Interviewer: What is the target, and where does the binder sit?

Designer: It is a DUF1292 domain-containing protein from Paenibacillaceae. The site is a hydrophobic patch between two strand edges, surrounded by acidic residues. A 64-residue minibinder pairs its own strand with both edges and rests two helices alongside. Every structure and binding effect we discuss is predicted by computation, not measured.

Interviewer: The target sequence is: MMRIERLNRLKETYGREIELIDGEGGTETFELLAEYRVGDAVYAALQTPDMRRNDEIAFFRVETRDDGSFELADIEDEDEWETAAEGYDELIFEESAGDRGSLE

The starting binder is: SPPIRLRGINFKTLLYEAKMLRELVNRLRAALEEGGLSEEEIEEIYHEFKRAFRIAMVERARAQ

Modelled complex:
């Protein structure tokens, strides 16, 4: 049984869009679709306009650094990625009860 | 606010994977529609294909 809780720390800190910087200094702006906890882990669902056109959502693990700041990490483990993706689907389904919404 | 650091993948790779997936999905949808599959059947195949694609790209990155 999966316990899923929406969090709002990223939204309250950064708003509806967040800018990410990768290890090569590249920057991209993503729409923050959700931040949510599944078990002991926290995930973020993010989307660029290009990904939205393709019905694609990026899932990352949200990590808190020692100084309290946030960092996002690629989810390299297949089972963890499924957990993040299924958690997002369940979160949206529960919040959209009675609507036609599906994970997009 | 300063940018949030992303670890474990760079945007060149992430965006290339998204573009590649979009092209494959478009071709797959056209073929499935010509094959007469229902909207529900196509949606199930989409979800499984997207998942398999992501896993394959992760495995390829680990094999470098």
């Amino acid at each position: 049984m999966m316990r899923i809780e929406r969090l709002n720390r990223l939204k309250e800190t950064y708003g509806r869009e967040i800018e990410l910087i990768d290890g090569e200094g590249g920057t991209e702006t993503f729409e923050l679709l959700a931040e949510y906890r599944v078990g002991d882990a926290v995930y973020a669902a993010l989307q660029t306009p290009d990904m939205r056109r393709n019905d694609e959502i990026a899932f990352f693990r949200v990590e808190t650094r020692d100084d309290g700041s946030f960092e996002l990490a690629d989810i390299e483990d297949e089972d963890e990625w499924e957990t993040a993706a299924e958690g997002y689907d369940e979160l949206i389904f529960e919040e959209s009860a009675g609507d036609r919404g599906s994970l997009e | 606010s300063p940018p949030i650091r992303l670890r474990g993948i760079n945007f060149k790779t992430l965006l290339y994977e998204a573009k590649m997936l979009r092209e494959l999905v478009n071709r797959l949808r056209a073929a499935l529609e010509e094959g007469g599959l229902s909207e529900e059947e196509i949606e199930e195949i989409y979800h499984e294909f997207k998942r398999a694609f992501r896993i394959a790209m992760v495995e390829r990155a680990r094999a470098q």

What happens with S1L, at a terminal serine resting against target Y14?

Designer: It is predicted to be neutral, so the starting design stays. Leucine reaches target T13 as well as Y14, and binder I4 picks up target F70, but these additions bring no evident advantage.

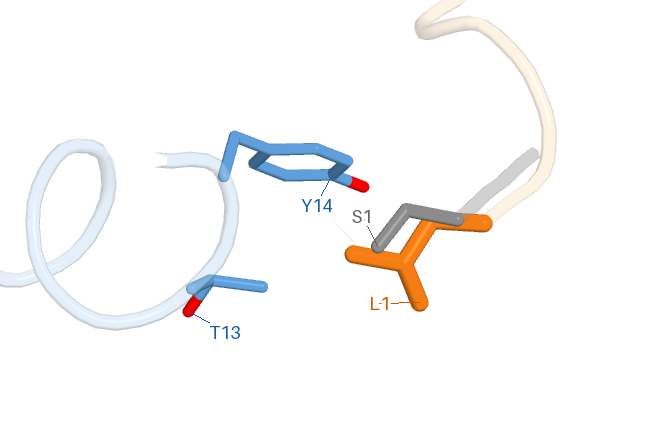
S1L beside target T13 and Y14, with the old side chain gray, the new one orange and target residues blue. Each close-up shows one of several predicted models, with close polar atoms joined by dashes; the text goes by what most predictions agree on, which may be fewer bonds.

Interviewer: F11V changes the start of the first helix. The phenylalanine touches target L20, I21, D22, G26, T27, E28 and F30, and its backbone hydrogen-bonds to D22.

Designer: This mutant ranks higher and becomes the best design so far. Valine keeps the backbone bond and touches target D22, G26 and E28, while binder L14 gains target F60. The smaller side chain may let the helix settle more comfortably, despite touching less itself.

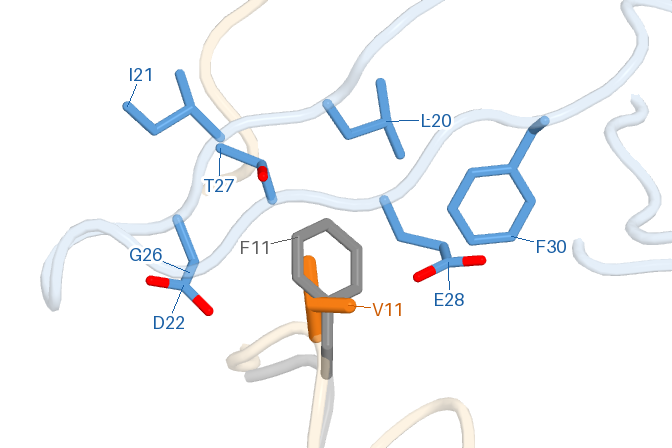
F11V among target L20, I21, D22, G26, T27, E28 and F30.

Interviewer: What about L21Q with G35A, both in the first helix? Binder L21 lies against target E56, and G35 has no consistent partner.

Designer: The pair is predicted to be beneficial, and both carry forward. Neither new residue holds a target contact, though binder R62 gains a salt bridge to target E76. Glutamine may suit the acidic surroundings better, and alanine may steady the helix, but their contributions cannot be separated.

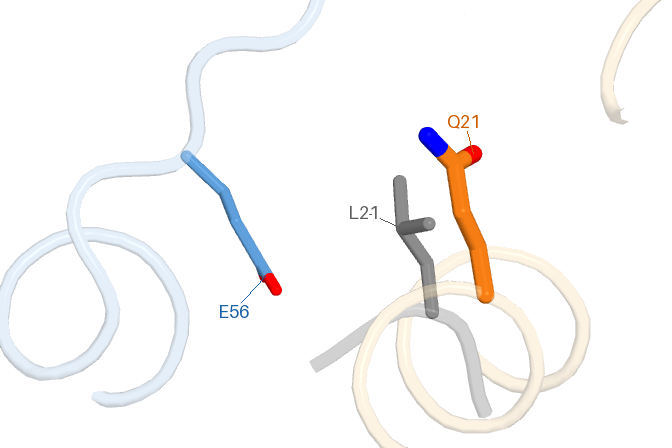
L21Q near target E56.

Interviewer: And I4N? This strand isoleucine nestles among target Y14, I18, L20, F70, E71 and L72, with backbone bonds to E19 and I21.

Designer: It is predicted to diminish binding sharply, and no reliable bound arrangement emerges. Asparagine probably puts a polar amide into a largely hydrophobic pocket, and it also favors strands less than isoleucine does.

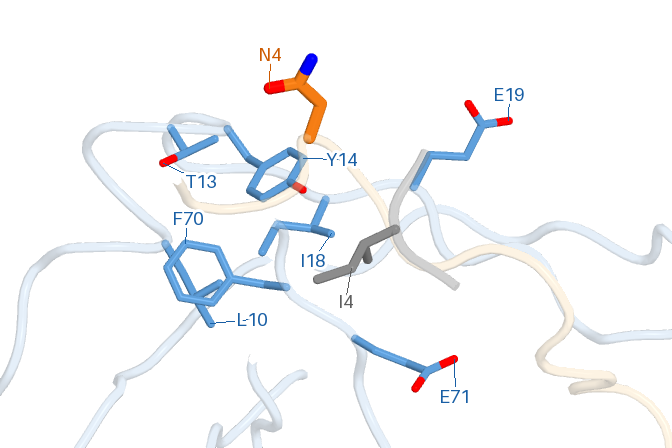
I4N overlaid on the earlier pose, with target Y14, I18, E19, F70 and E71.

Interviewer: How does V11Y fare, replacing the valine that now touches target D22, T27 and E28?

Designer: It ranks far lower, and the binder's placement becomes uncertain. Phenylalanine already trails valine here, so the ring may crowd the site, with the hydroxyl adding a polar group to accommodate.

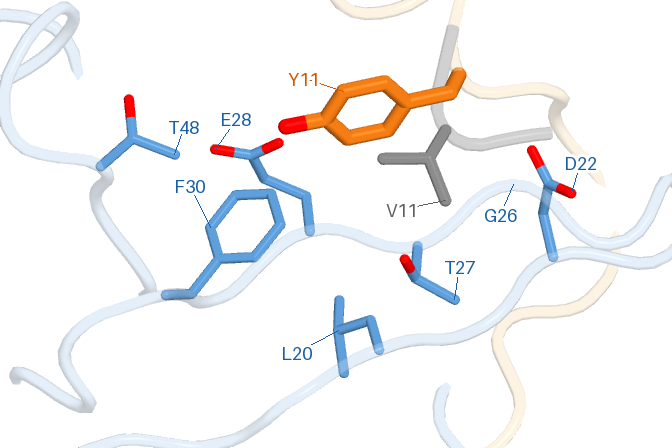
V11Y with target L20, D22, G26, T27, E28, F30 and T48.

Interviewer: R22P replaces a first-helix arginine that forms salt bridges with target D50 and E56 and leans on N54.

Designer: That is predicted to be strongly deleterious, leaving no well-defined complex. Proline removes the positive charge and lacks the backbone hydrogen that a helix uses for bonding. Either could be responsible.

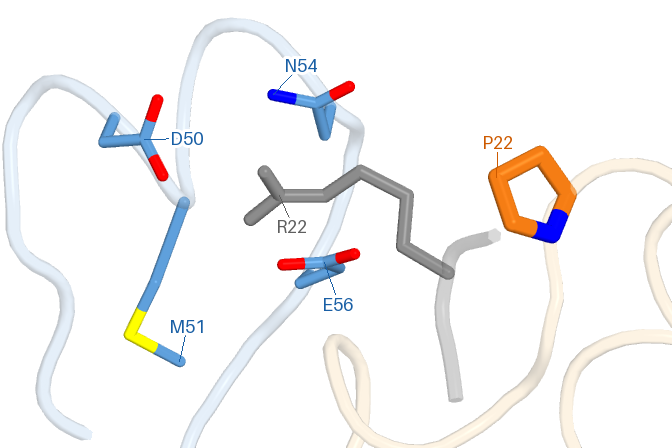
R22P overlaid on the earlier pose, with target D50, M51, N54 and E56.

Interviewer: What does P3R do? The proline sits just before the binder's strand, against target E19 and I21.

Designer: The ranking hardly moves, so proline stays. Arginine keeps both contacts and adds a salt bridge to target E19. At the rim of the site, competition from water may leave that bridge worth little.

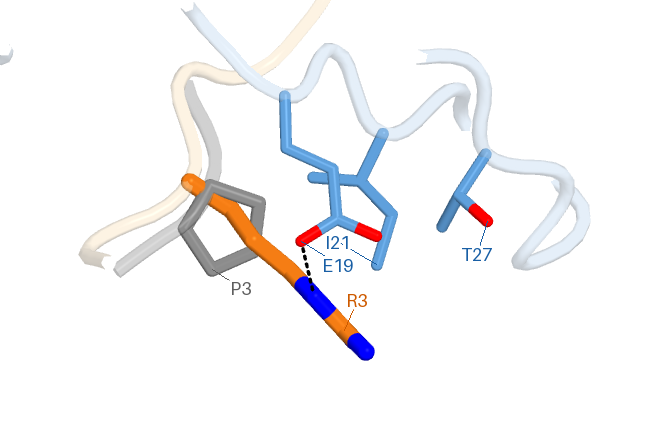
P3R beside target E19, I21 and T27.

Interviewer: Suppose N10R comes with V11Y. Binder N10, in a loop, touches target D22, while V11 meets D22, T27 and E28.

Designer: This mutant ranks far below the best design so far and has no dependable placement. Tyrosine alone gives a large drop, so it could explain this one. Arginine does not rescue it, but its own effect is unknown.

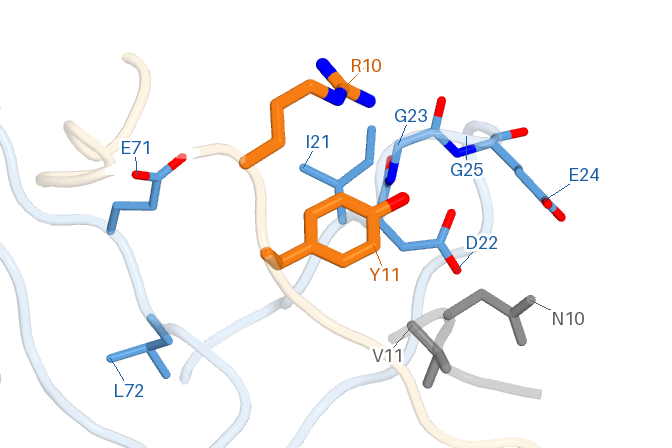
N10R and V11Y overlaid on the earlier pose, with target I21, D22, G23, E24, G25, E71 and L72.

Interviewer: And R5Q, in the strand? The arginine touches target E71, pairs its backbone with L72 and sits near the target's positive R65.

Designer: The substitution is predicted to be neutral and is not kept. Glutamine preserves those contacts, removes the like-charge pairing and hydrogen-bonds to the backbone of target I21. Backbone pairing probably matters more here than the choice between these side chains.

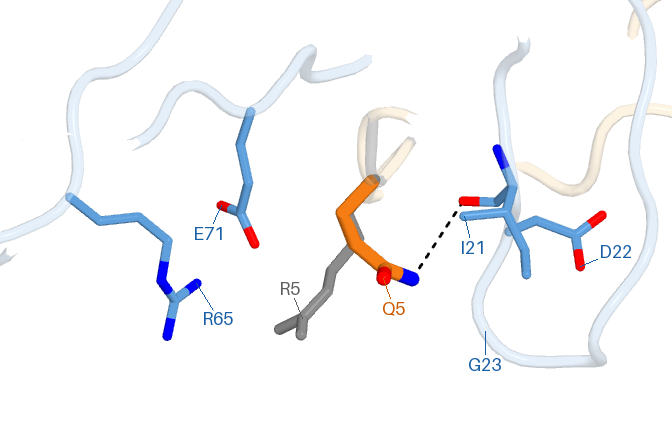
R5Q with target I21, D22, G23, R65 and E71.

Interviewer: What about V11H, at the valine facing target D22, T27 and E28?

Designer: Histidine is predicted to diminish binding greatly, with no trustworthy pose to inspect. Phenylalanine, tyrosine and histidine all trail valine, which suggests that rings fit poorly here, especially those with polar groups.

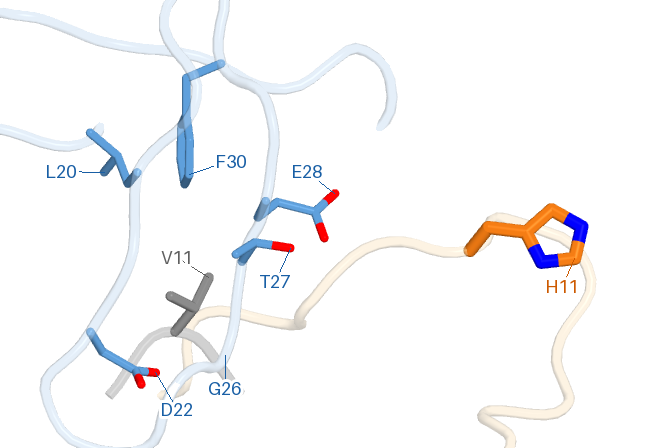
V11H overlaid on the earlier pose, with target L20, D22, G26, T27, E28 and F30.

Interviewer: I4L and L6M change the strand together. Binder I4 occupies the pocket around target Y14, I18 and F70, while L6 touches L20, F60 and L72 and pairs with I21.

Designer: Together they are predicted to be highly deleterious, and the binding geometry is unresolved. Both replacements are hydrophobic, so shape likely matters too: leucine branches differently from isoleucine, and methionine is more flexible than leucine. Neither substitution can be singled out.

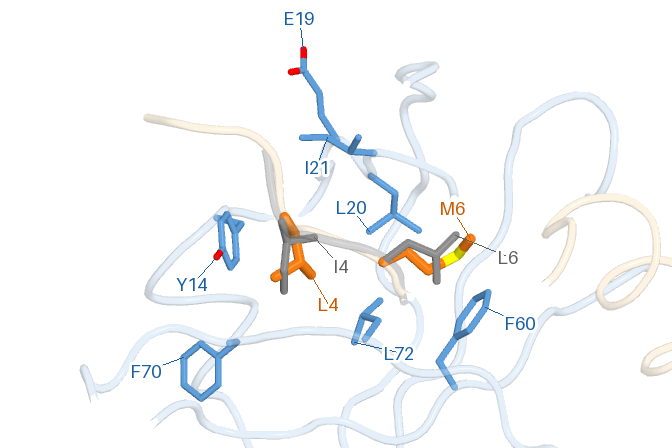
I4L and L6M among target Y14, E19, L20, I21, F60, F70 and L72.

Interviewer: What happens with G8R, where a loop glycine just past the strand grazes target D74 and E76?

Designer: It ranks much lower despite the nearby acids, and the binder finds no convincing position. The turn may need the backbone angles glycine allows, or may lack room for a long side chain.

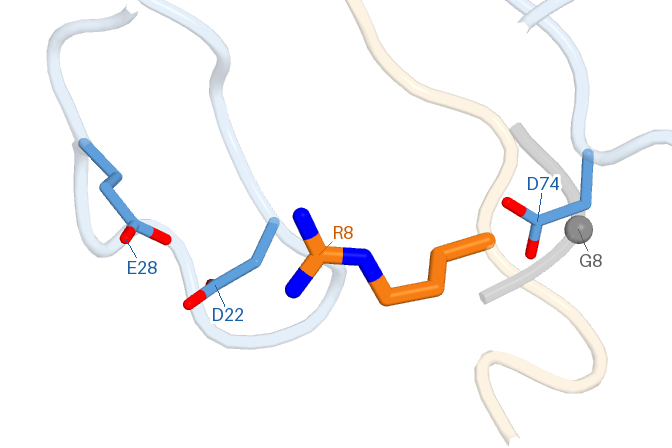
G8R near target D22, E28 and D74.

Interviewer: R62H alters the end of the second helix, where arginine bridges to target E76.

Designer: Predicted binding is about the same, and arginine stays. Histidine only brushes target E76, so that salt bridge appears dispensable, perhaps because helix ends tend to be mobile.

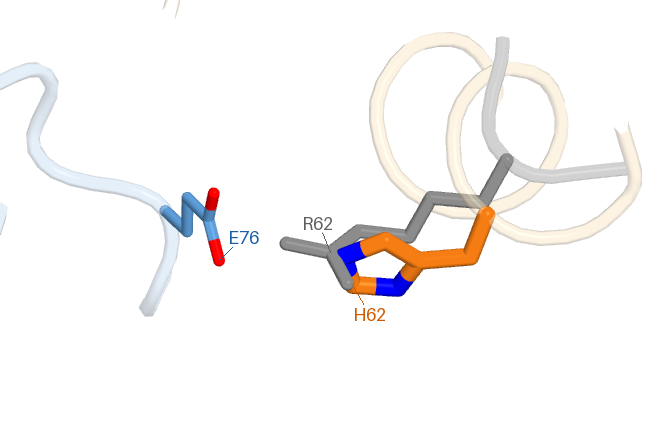
R62H beside target E76.

Interviewer: And A61R next door, where the binder's alanine makes no lasting contact with the target?

Designer: It is predicted to boost binding greatly, making this the best design so far. The arginine forms a salt bridge with target D74, while binder R54 gains one with E78 and loses its hydrogen bond to the I75 backbone. The extra charge likely helps the helix match this acidic stretch.

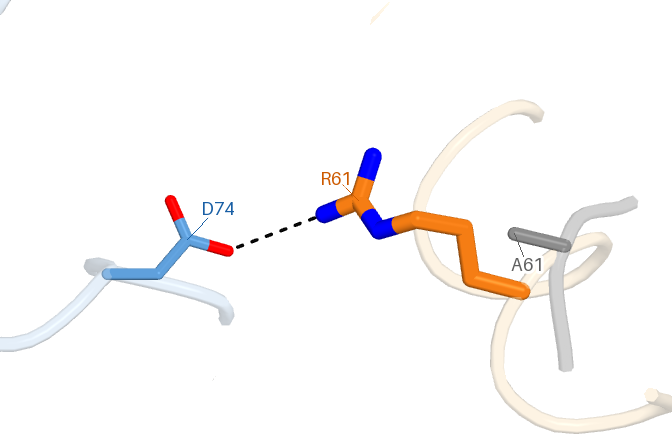
A61R beside target D74.

Interviewer: What does R22E do? That binder arginine still pairs with target D50 and E56 and touches N54.

Designer: The mutant ranks far lower. Glutamate hydrogen-bonds to target N54, but both salt bridges disappear and a negative charge faces the acids. Since glutamate suits helices, this points to charge, whose loss could also contribute to the proline result.

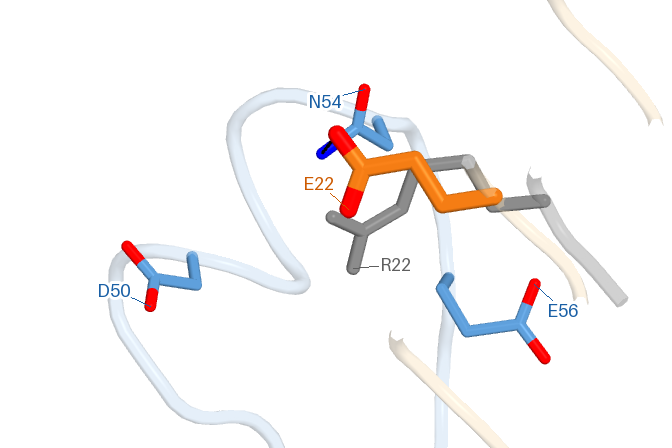
R22E with target D50, N54 and E56.

Interviewer: How about N10S with Y16E? Binder N10 touches target D22 and hydrogen-bonds to E24, while Y16, in the first helix, has no regular target partner.

Designer: The combination is predicted to be neutral and is not carried forward. Serine keeps target D22 but loses E24, the glutamate makes no stable contact, and binder H47 gains a hydrogen bond to target E82. This pair alone cannot exclude effects that cancel.

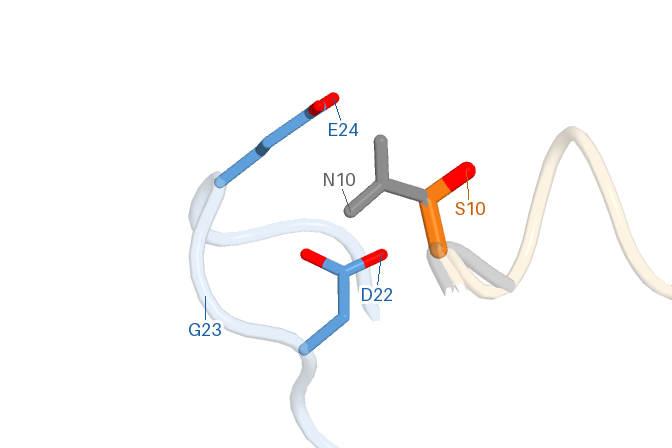
N10S, from the paired substitutions, beside target D22, G23 and E24.

Interviewer: Then what of N10S alone, at the same asparagine against target D22 and E24?

Designer: It ranks about level with the best design so far. Serine again touches only target D22, suggesting that the hydrogen bond to E24 contributes little.

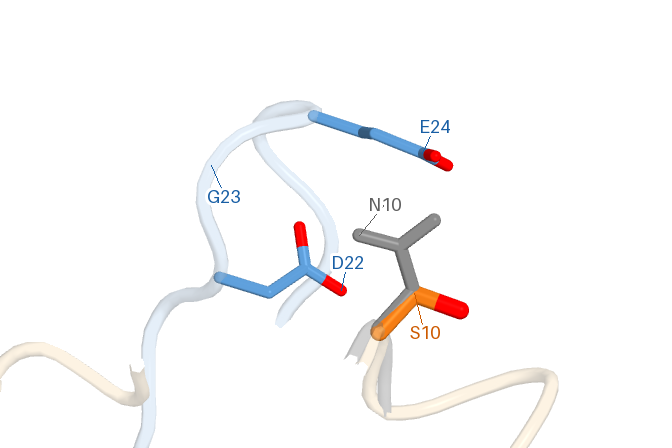
N10S beside target D22, G23 and E24.

Interviewer: And Y16E alone, at the tyrosine outside the interface?

Designer: That is also predicted to be neutral. Glutamate stays clear of the target, which probably explains why a negative charge is tolerated here but not at binder position 22.

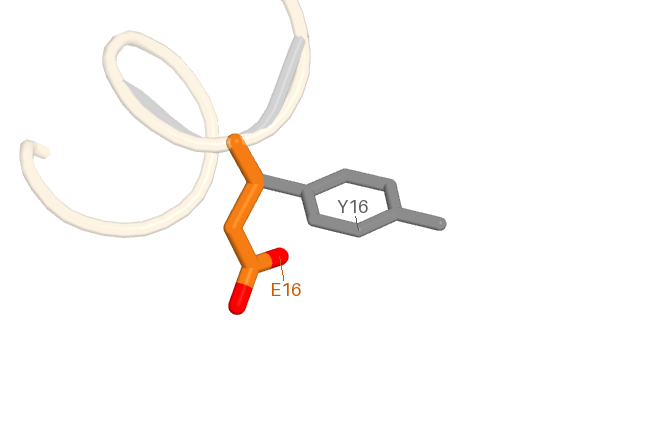
Y16E, with no target residue close enough to draw.

Interviewer: What about N10T, replacing the asparagine that touches target D22 and bonds to E24?

Designer: The ranking is essentially unchanged, so asparagine stays. Threonine touches both residues without the hydrogen bond, and binder L6 adds a contact with target D22. Small polar residues seem interchangeable here.

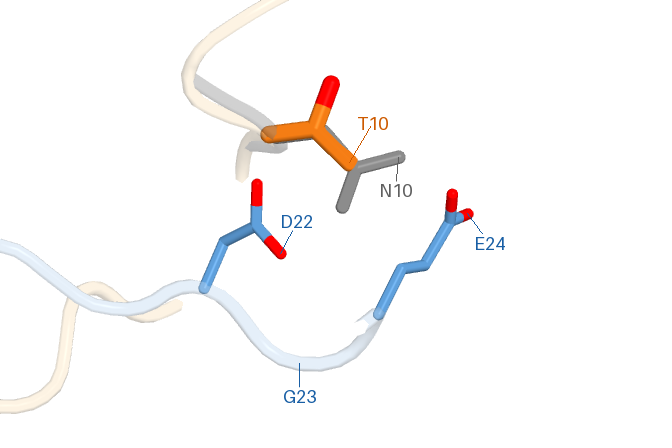
N10T beside target D22, G23 and E24.

Interviewer: Which design is best overall?

Designer: The one carrying F11V, L21Q, G35A and A61R, which ranks far higher than the start and has a confidently predicted interface. Its sequence is: SPPIRLRGINVKTLLYEAKMQRELVNRLRAALEEAGLSEEEIEEIYHEFKRAFRIAMVERRRAQ

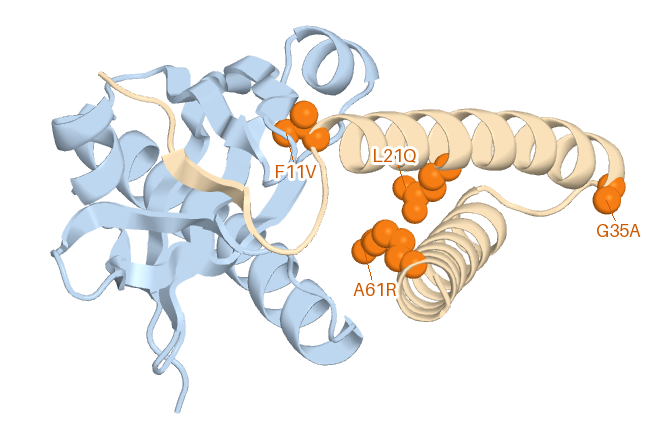
The whole final complex, with the target pale blue, the binder pale orange and side chains that differ from the start as orange spheres.

Interviewer: What does this target want from a binder?

Designer: The predictions favor a strand paired on both sides, with binder I4 and L6 fitting the hydrophobic patch and R7 bridging to target E63 and E71. They favor glycine at binder position 8 and a compact valine at 11. On the helices, they favor arginine at 22, facing target D50 and E56, and at 61, facing target D74.

They disfavor a polar residue at binder position 4, reshaping 4 and 6 together, arginine at 8, rings at 11, and proline or an acid at 22. Binder positions 1, 3, 5, 10, 16 and 62 tolerate their single substitutions. Even on this acidic target, positive charge is predicted to help only where it is well placed.